# Side-chain requirements of a minibinder against an ImmA/IrrE family metallo-endopeptidase

The binder covers a largely helical surface of the ImmA/IrrE family metallo-endopeptidase from *Pseudoglutamicibacter cumminsii*, where exposed aliphatic and aromatic side chains lie alongside a cluster of arginines. All structures and binding effects described here are computed, not measured.

Target sequence: MYLDQVIEMLDVKITRTPTVTGAWGEYDHAHRTIRLDPRLSGVPYTSTLAHELGHAAHGHTASTTVTEREADEYAAWLLIPFCRYMEAARAYDTVEAVAHEIGVLPGDIIRYAERLHHRRHTCVS

Starting binder, 82 residues: MKDLFDFLENSEDFAQYFLIEEAKEAKENFKILAKNSNKSEEEALKIAKEQIKALLEEFAKSGLVSEEAKEHLDKVIDEILE

Folding the sequences together gives this model.
């Protein structure tokens, strides 16, 4: 839902080229360019792209514990629609099966589910 | 892991709470985005509002909120994202 809007608004260059660092993806703020390893496809591609969009949205220039966490949180927000999560979570009982049904990585599901757990705890109290 | 999946199924109160919190999160995330985009904060918040209202429509179609709650939430979303 949010992914296409974020890509359009940022107007960053997205390229399929080997990264300078050897990572699967990287964001170069000086050139406003996301580099994605050409071997990425399917779910790994979309998940890696969302992570790098998180860096771009925040204007990150370095990879630190804080900037990586911010990028991961933004990516989970971009990737997972609530209604699709609820349908998958009713149908399946493992993180891997839910992730497969939605088309994201298991780590994306874990972070999304932790956000919902926090909200439920807050709502009940 | 069971706890992460089971708690959301049938509560209209939680669905309303979730949507309000999602509007606040979208506000923050689109404001951050605007700082690094060619859009103003005002334009970004308008886009965020459109996305949250689309989510509200999905909640109503899925039966997670009543039509009465939908009307209330529509106004609350306007307030949050203005």
């Amino acid at each position: 839902m949010y992914l296409d809007q974020v890509i359009e608004m940022l107007d960053v260059k997205i390229t399929r080229t080997p990264t300078v660092t050897g990572a699967w993806g990287e964001y170069d703020h000086a050139h406003r360019t996301i580099r994605l390893d050409p071997r990425l496809s399917g779910v790994p591609y979309t998940s890696t792209l969302a992570h790098e969009l998180g860096h771009a949205a925040h204007g990150h220039t370095a990879s630190t514990t804080v900037t990586e966490r911010e990028a991961d949180e933004y990516a989970a927000w971009l990737l997972i629609p609530f209604c699709r999560y609820m349908e998958a979570a009713r149908a399946y009982d493992t993180v891997e099966a839910v992730a497969h049904e939605i088309g994201v990585l298991p780590g994306d599901i874990i972070r999304y589910a932790e956000r919902l757990h926090h909200r439920r705890h807050t709502c009940v109290s | 892991m069971k706890d992460l999946f089971d708690f959301l199924e049938n509560s209209e109160d939680f669905a309303q709470y979730f949507l309000i919190e999602e509007a606040k999160e979208a506000k923050e995330n689109f404001k951050i985005l605007a700082k690094n985009s060619n859009k103003s904060e005002e334009e970004a918040l308008k886009i965020a509002k459109e996305q949250i209202k689309a989510l509200l429509e999905e909640f109503a179609k899925s039966g997670l909120v009543s039509e009465e709650a939908k009307e209330h939430l529509d106004k609350v979303i306007d307030e949050i994202l203005e």

Binder helix 1 runs from target R119 and R115, past W77, to a patch around M9 and A57. Helix 2 meets target Y2, Q5, M9, F82 and C83, while the binder's N-terminal loop lies near Y85, M86 and A89. All substitutions are in the binder, and each design is compared with the reference, the best design so far, initially the starting sequence.

## L4->A + F30->Y + K39->D

With L4->A + F30->Y + K39->D, predicted affinity is essentially unchanged. In helix 1, tyrosine keeps the phenylalanine's contacts with target Y2, M9 and W77. Loop position 39 rests against target M9 with either charge, and position 4, previously without a steady partner, only grazes target L116 and R120. The reference stands.

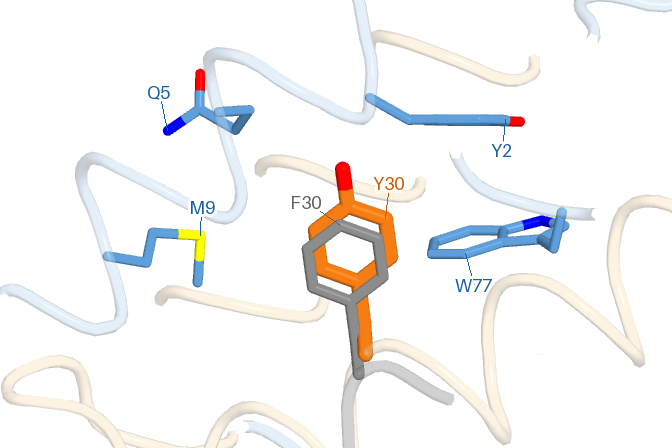
F30->Y beside target Y2, Q5, M9 and W77, with the old side chain gray, the new one orange and target residues blue. The close-ups each come from a single predicted structure, whose polar contacts are dashed; the discussion ignores those that don't recur across predictions.

## F30->Y

On its own, F30->Y scores level with the reference and is not retained. The ring still lies against target M9 and W77 but loses Y2. The added hydroxyl appears to be tolerated here without contributing anything.

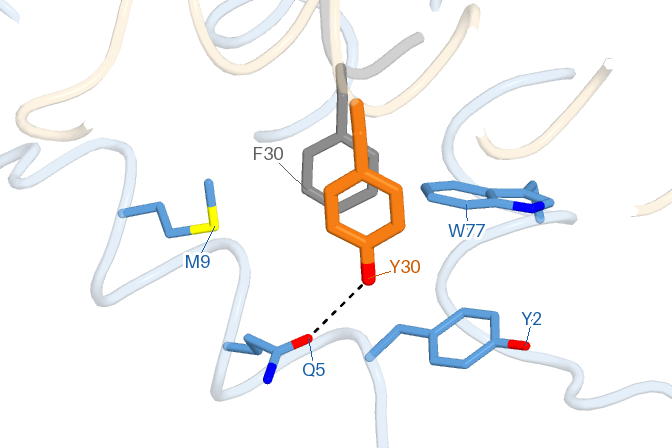
F30->Y with target Y2, Q5, M9 and W77.

## F5->W

F5->W leaves the modelled interface about as good as before. The larger loop residue exchanges target Y85 and A89 for M86 and R90, while binder L8, F30 and L33 lose their contacts with target M86, M9 and A57, respectively. Gains and losses may cancel, and the reference stays.

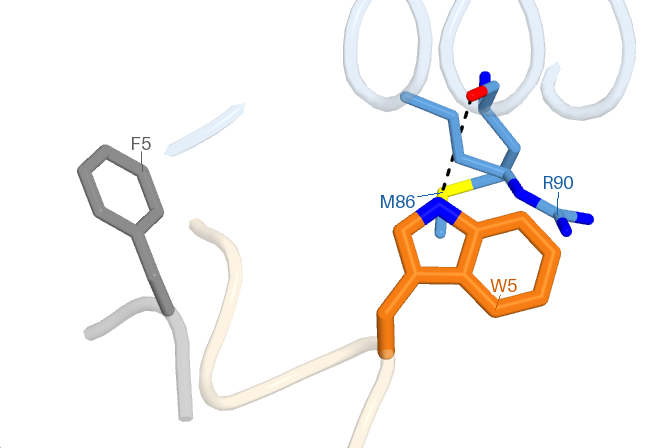
F5->W near target M86 and R90, with the old binder laid onto the new pose.

## F7->V + E22->Y + E58->M

Predicted affinity decreases sharply with F7->V + E22->Y + E58->M, and no binding pose can be assigned with confidence. In the reference, loop residue F7 lies against target R120, E22 in helix 1 forms salt bridges with target R115 and R119, and E58 in helix 2 touches target C83. Removing the charge facing the arginines is a plausible cause, but the substitutions cannot be separated.

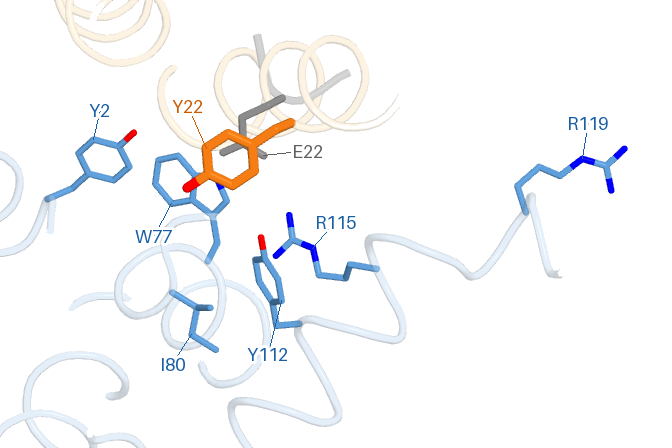
E22->Y among target Y2, W77, I80, Y112, R115 and R119.

## L8->M + F30->T + L33->P

L8->M + F30->T + L33->P scores far below the reference, leaving the binder's placement uncertain. Binder L8 had covered target F82 and M86, F30 had met Y2, M9 and W77, and L33 had rested on V6, M9, L10 and A57. Threonine removes an aromatic ring and proline interrupts helical hydrogen bonding, so either could undermine helix 1.

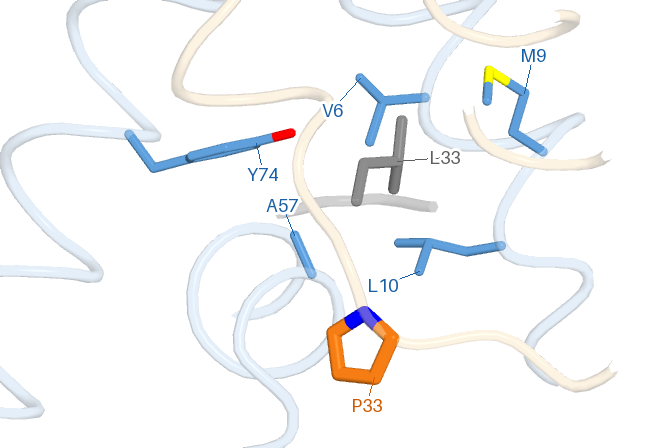
L33->P near target V6, M9, L10, A57 and Y74, with the variant laid onto the earlier design's pose.

## F5->W + Y17->Q + N29->K

The modelled interface improves with F5->W + Y17->Q + N29->K, which becomes the reference. Binder W5 again meets target M86 and R90, and Q17 keeps the tyrosine's contact with target C123. Binder K29 preserves the asparagine's packing against target Y74 and W77 and its backbone hydrogen bond to Y74, adding a salt bridge to E73. Binder E25, however, loses its salt bridges to target R115 and R119. Since F5->W alone was neutral, the helix 1 substitutions probably matter, although neither is isolated.

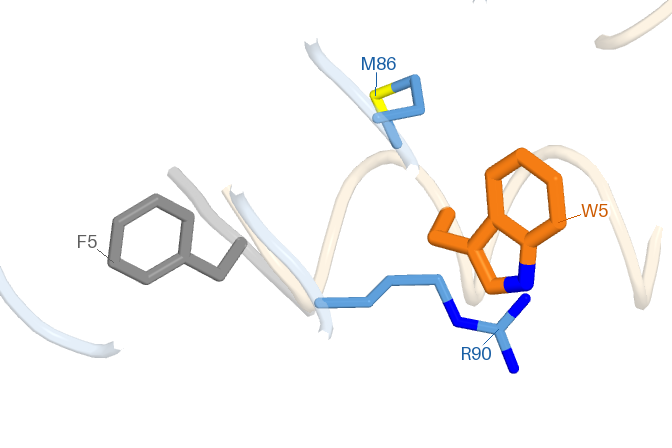
F5->W beside target M86 and R90, with the old binder superposed on the new pose.

## L33->E

L33->E causes a large decrease in predicted affinity, and the model yields no reliable pose. The leucine sat against target V6, M9 and L10. A carboxylate there would shed water without finding a compensating charge, which suggests that this patch needs a nonpolar partner.

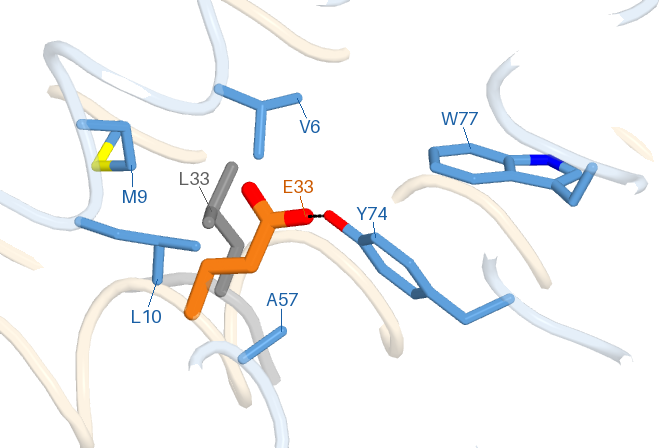
L33->E facing target V6, M9, L10, A57, Y74 and W77.

## K29->F

K29->F scores below the reference. Phenylalanine keeps the contacts with target Y74 and W77 but cannot pair with E73, and binder I47 loses target M9. Although binder E25 recovers its salt bridges, a flexible, charged side chain appears to suit position 29 better than another ring.

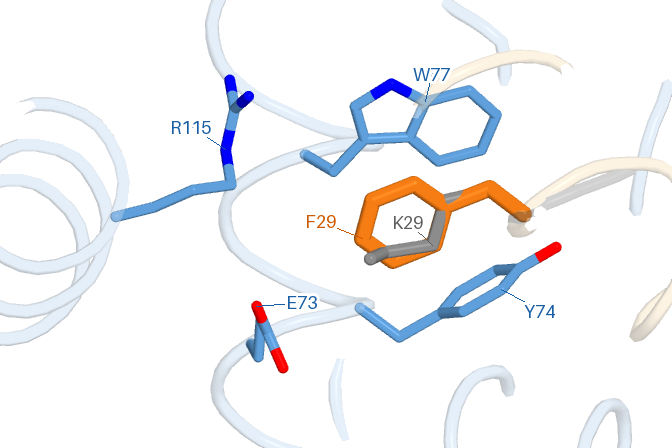
K29->F with target E73, Y74, W77 and R115.

## F14->L

Predicted affinity barely moves with F14->L, so phenylalanine stays. In this reference it touches target V124, near the chain's end, whereas leucine finds no steady partner. That peripheral contact seems to be worth little.

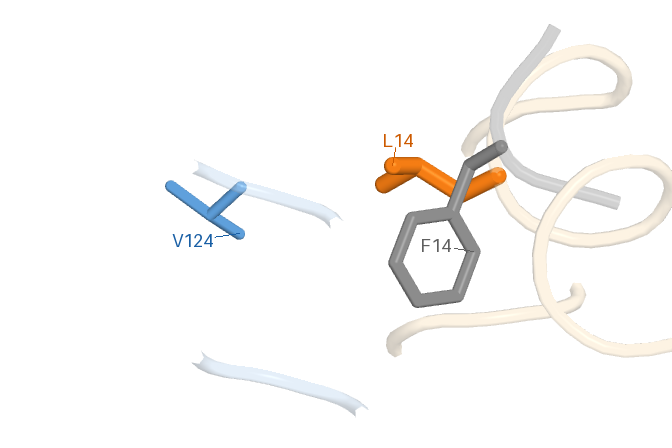
F14->L near target V124.

## L8->N

L8->N increases predicted affinity and is carried forward as the new reference. The leucine only brushed target F82, and asparagine has no steady target contact. The N-terminal loop instead rearranges: binder L4 gains a backbone hydrogen bond to target Y85 and packs against T94 and V95, while binder M1 and K2 release target Y85 and D93. The benefit is probably indirect, with a polar residue at position 8 allowing the loop to settle differently.

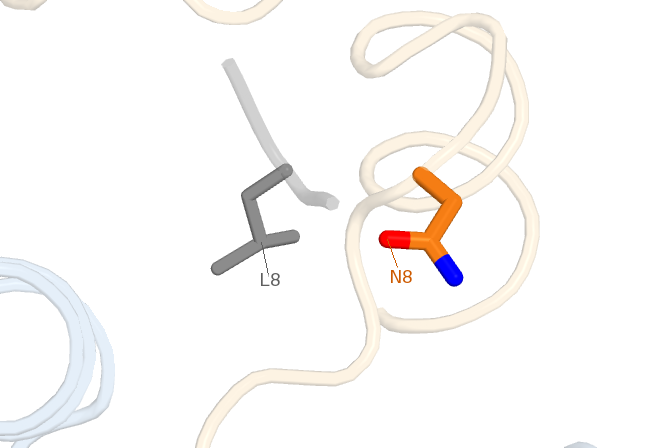
L8->N with the old binder laid onto the new pose and no target residue close enough to draw.

## E9->V + S11->N + L64->F

The modelled interface deteriorates under E9->V + S11->N + L64->F. Loop position 9 trades its salt bridge with target R120 for contact with M86, and position 11 stays off the interface. In another loop, binder F64 extends the leucine's coverage from target M86 to F82 and C83. Binder L4 meanwhile leaves target T94 and V95, and W5 leaves F82. The added nonpolar groups may displace existing packing, but no single substitution can be blamed.

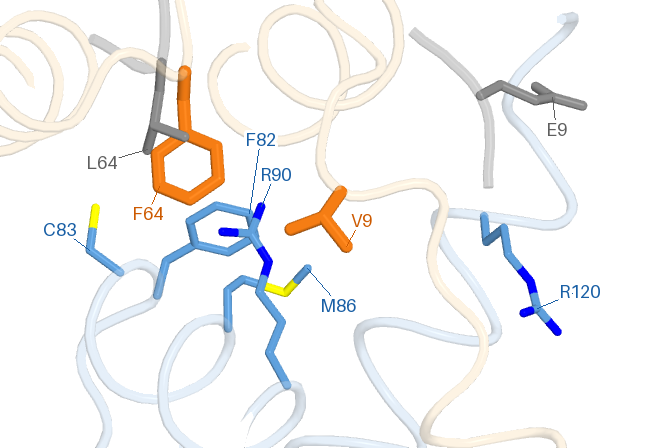
L64->F and E9->V with target F82, C83, M86, R90 and R120.

## F30->Y

Applied to the current reference, F30->Y decreases predicted affinity. The ring loses target Y2, as it did when this substitution alone was neutral, so that loss is an incomplete explanation. This time binder E22 also loses a hydrogen bond to target Y2, and Q51 loses Q5. The hydroxyl's cost apparently depends on the surrounding interface.

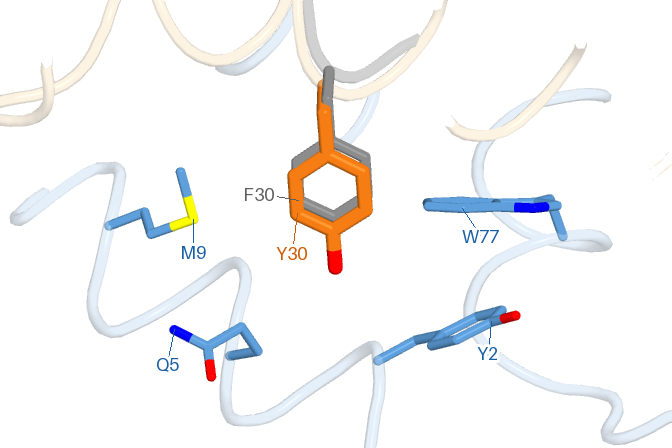
F30->Y alongside target Y2, Q5, M9 and W77.

## F18->Y + E22->D + L33->V

F18->Y + E22->D + L33->V, all in helix 1, scores below the reference. Binder Y18 keeps target F82 and L116, adding R119 and a hydrogen bond to Y112. The shorter D22 holds target Y2 and R119 but no longer reaches W77 or R115, and V33 loses target V6. Reduced reach at positions 22 and 33 may outweigh the tyrosine's new contacts, though their separate effects are unknown.

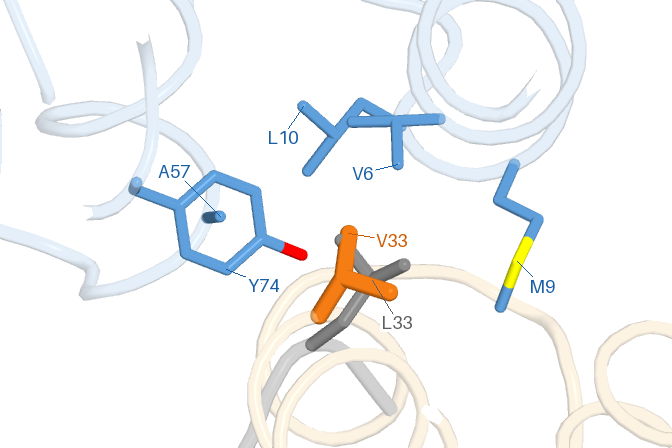
L33->V against target V6, M9, L10, A57 and Y74.

## N38->K

N38->K makes no appreciable difference to predicted affinity and is not adopted. The loop asparagine skimmed target M9 and D11, whereas lysine forms a salt bridge with D11. Such a pair at the interface's edge probably gains little over contact with water.

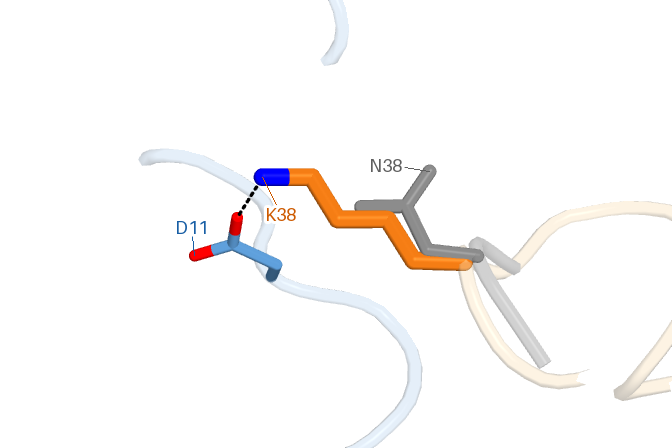
N38->K beside target D11.

## F18->A

Predicted affinity decreases with F18->A. The ring spanned target F82 and L116, whereas the methyl group reaches only F82. Binder W5 also loses target F82 and M86, although F7 and F14 pick up M86. A large side chain at position 18 seems to fill this hydrophobic site and support the neighboring loop.

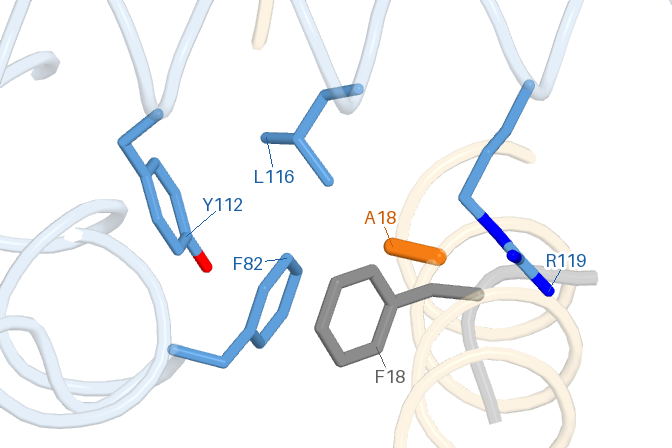
F18->A among target F82, Y112, L116 and R119.

## N36->D

With N36->D, the modelled interface deteriorates. Near the end of helix 1, asparagine packs against target A57, donates a hydrogen bond to its backbone and makes a backbone hydrogen bond to target R32. Aspartate retains only a glancing contact with R32. Its carboxylate cannot replace the amide as a donor, which likely explains the loss.

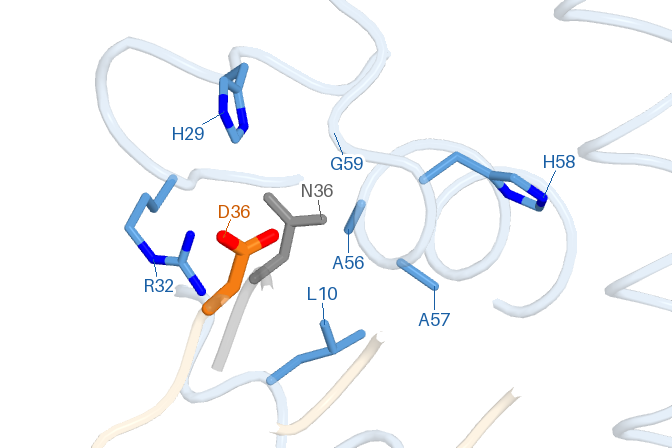
N36->D with target L10, H29, R32, A56, A57, H58 and G59.

## F59->I

F59->I scores on a par with the reference, which is kept. This helix 2 position retains target F82 but gives up C83, with some reshuffling around binder L4, W5 and F14. A branched aliphatic group appears sufficient here.

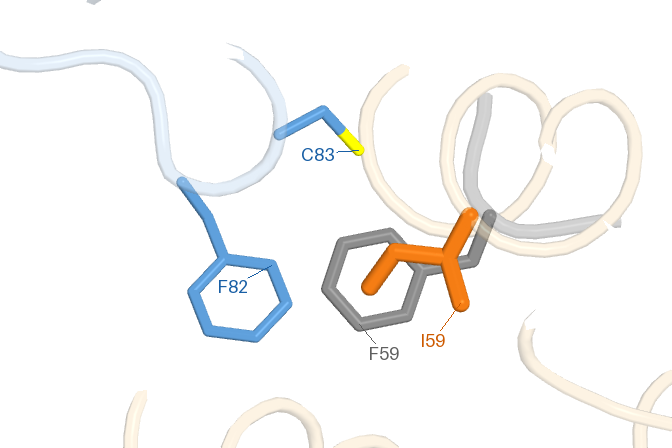
F59->I next to target F82 and C83.

## E22->A

E22->A decreases predicted affinity. Glutamate hydrogen-bonds to target Y2 and W77 and forms salt bridges with R115 and R119, none of which alanine can do. Binder K29 also ends up near the like charge of target R115. Together with the combinations containing tyrosine or aspartate here, this suggests that both charge and length matter.

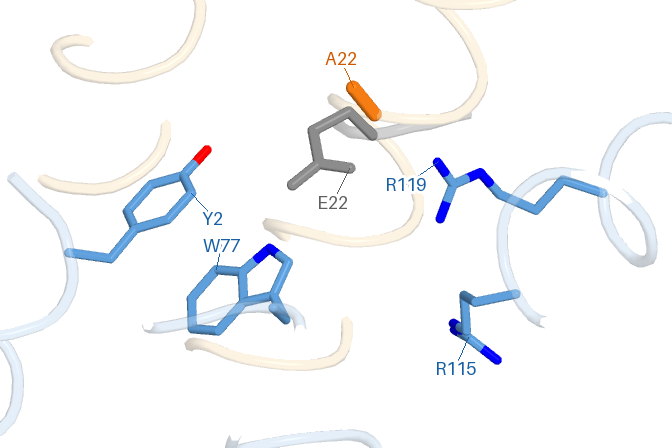
E22->A facing target Y2, W77, R115 and R119.

## A26->W + K39->W + I47->H

A26->W + K39->W + I47->H scores far below the reference. In helix 1, W26 presses against target Y2 and W77, which alanine scarcely reached, and loop residue W39 keeps the lysine's contact with target M9. In helix 2, H47 replaces packing on target Q5 and M9 with a hydrogen bond to Q5. Binder F30 loses target Y2, and E22 loses its hydrogen bond there. Crowding and lost nonpolar cover may both contribute, but cannot be disentangled.

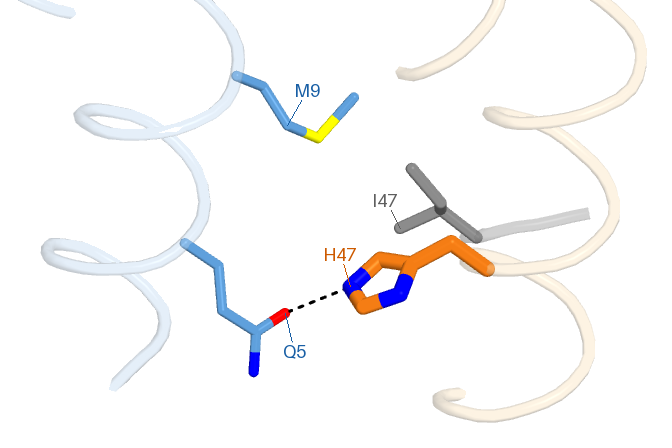
I47->H beside target Q5 and M9.

## The resulting design and the target's preferences

The best design carries F5->W + L8->N + Y17->Q + N29->K. It scores far above the starting binder, and its interface is predicted with confidence.

Final sequence: MKDLWDFNENSEDFAQQFLIEEAKEAKEKFKILAKNSNKSEEEALKIAKEQIKALLEEFAKSGLVSEEAKEHLDKVIDEILE

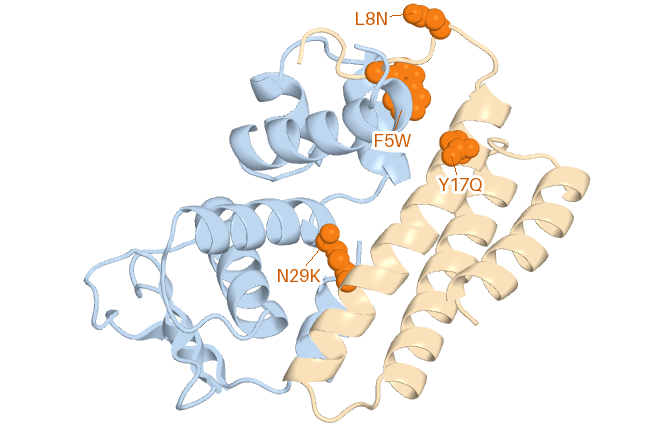
The final complex, with the target pale blue, the binder pale orange and side chains that differ from the start as orange spheres.

The predictions favor an interface carried mainly by helix 1, with hydrophobic anchors separated by well-matched polar groups. Binder L33 covers target V6, M9, L10 and A57, F30 meets Y2, M9 and W77, and F18 spans F82 and L116. Among the polar positions, binder 22 favors a glutamate long enough to join target Y2, W77, R115 and R119, and binder 36 an amide that can donate to the backbone of target A57. Lysine is preferred to phenylalanine at binder 29, beside target Y74 and W77, although its salt bridge to E73 is absent from the final model.

In the N-terminal loop, the predictions favor polar N8, with binder L4 against target T94, V95 and V98, and W5 against F82, M86, A89 and R90. Binder positions 14, 38 and 59 tolerate the alternatives tried. The modelled results argue against a carboxylate at 33 or 36, truncation at 18 or 22, and a hydroxyl on F30. Evidence from combined substitutions also cautions against proline in helix 1 and extra bulk beside residues that already pack well.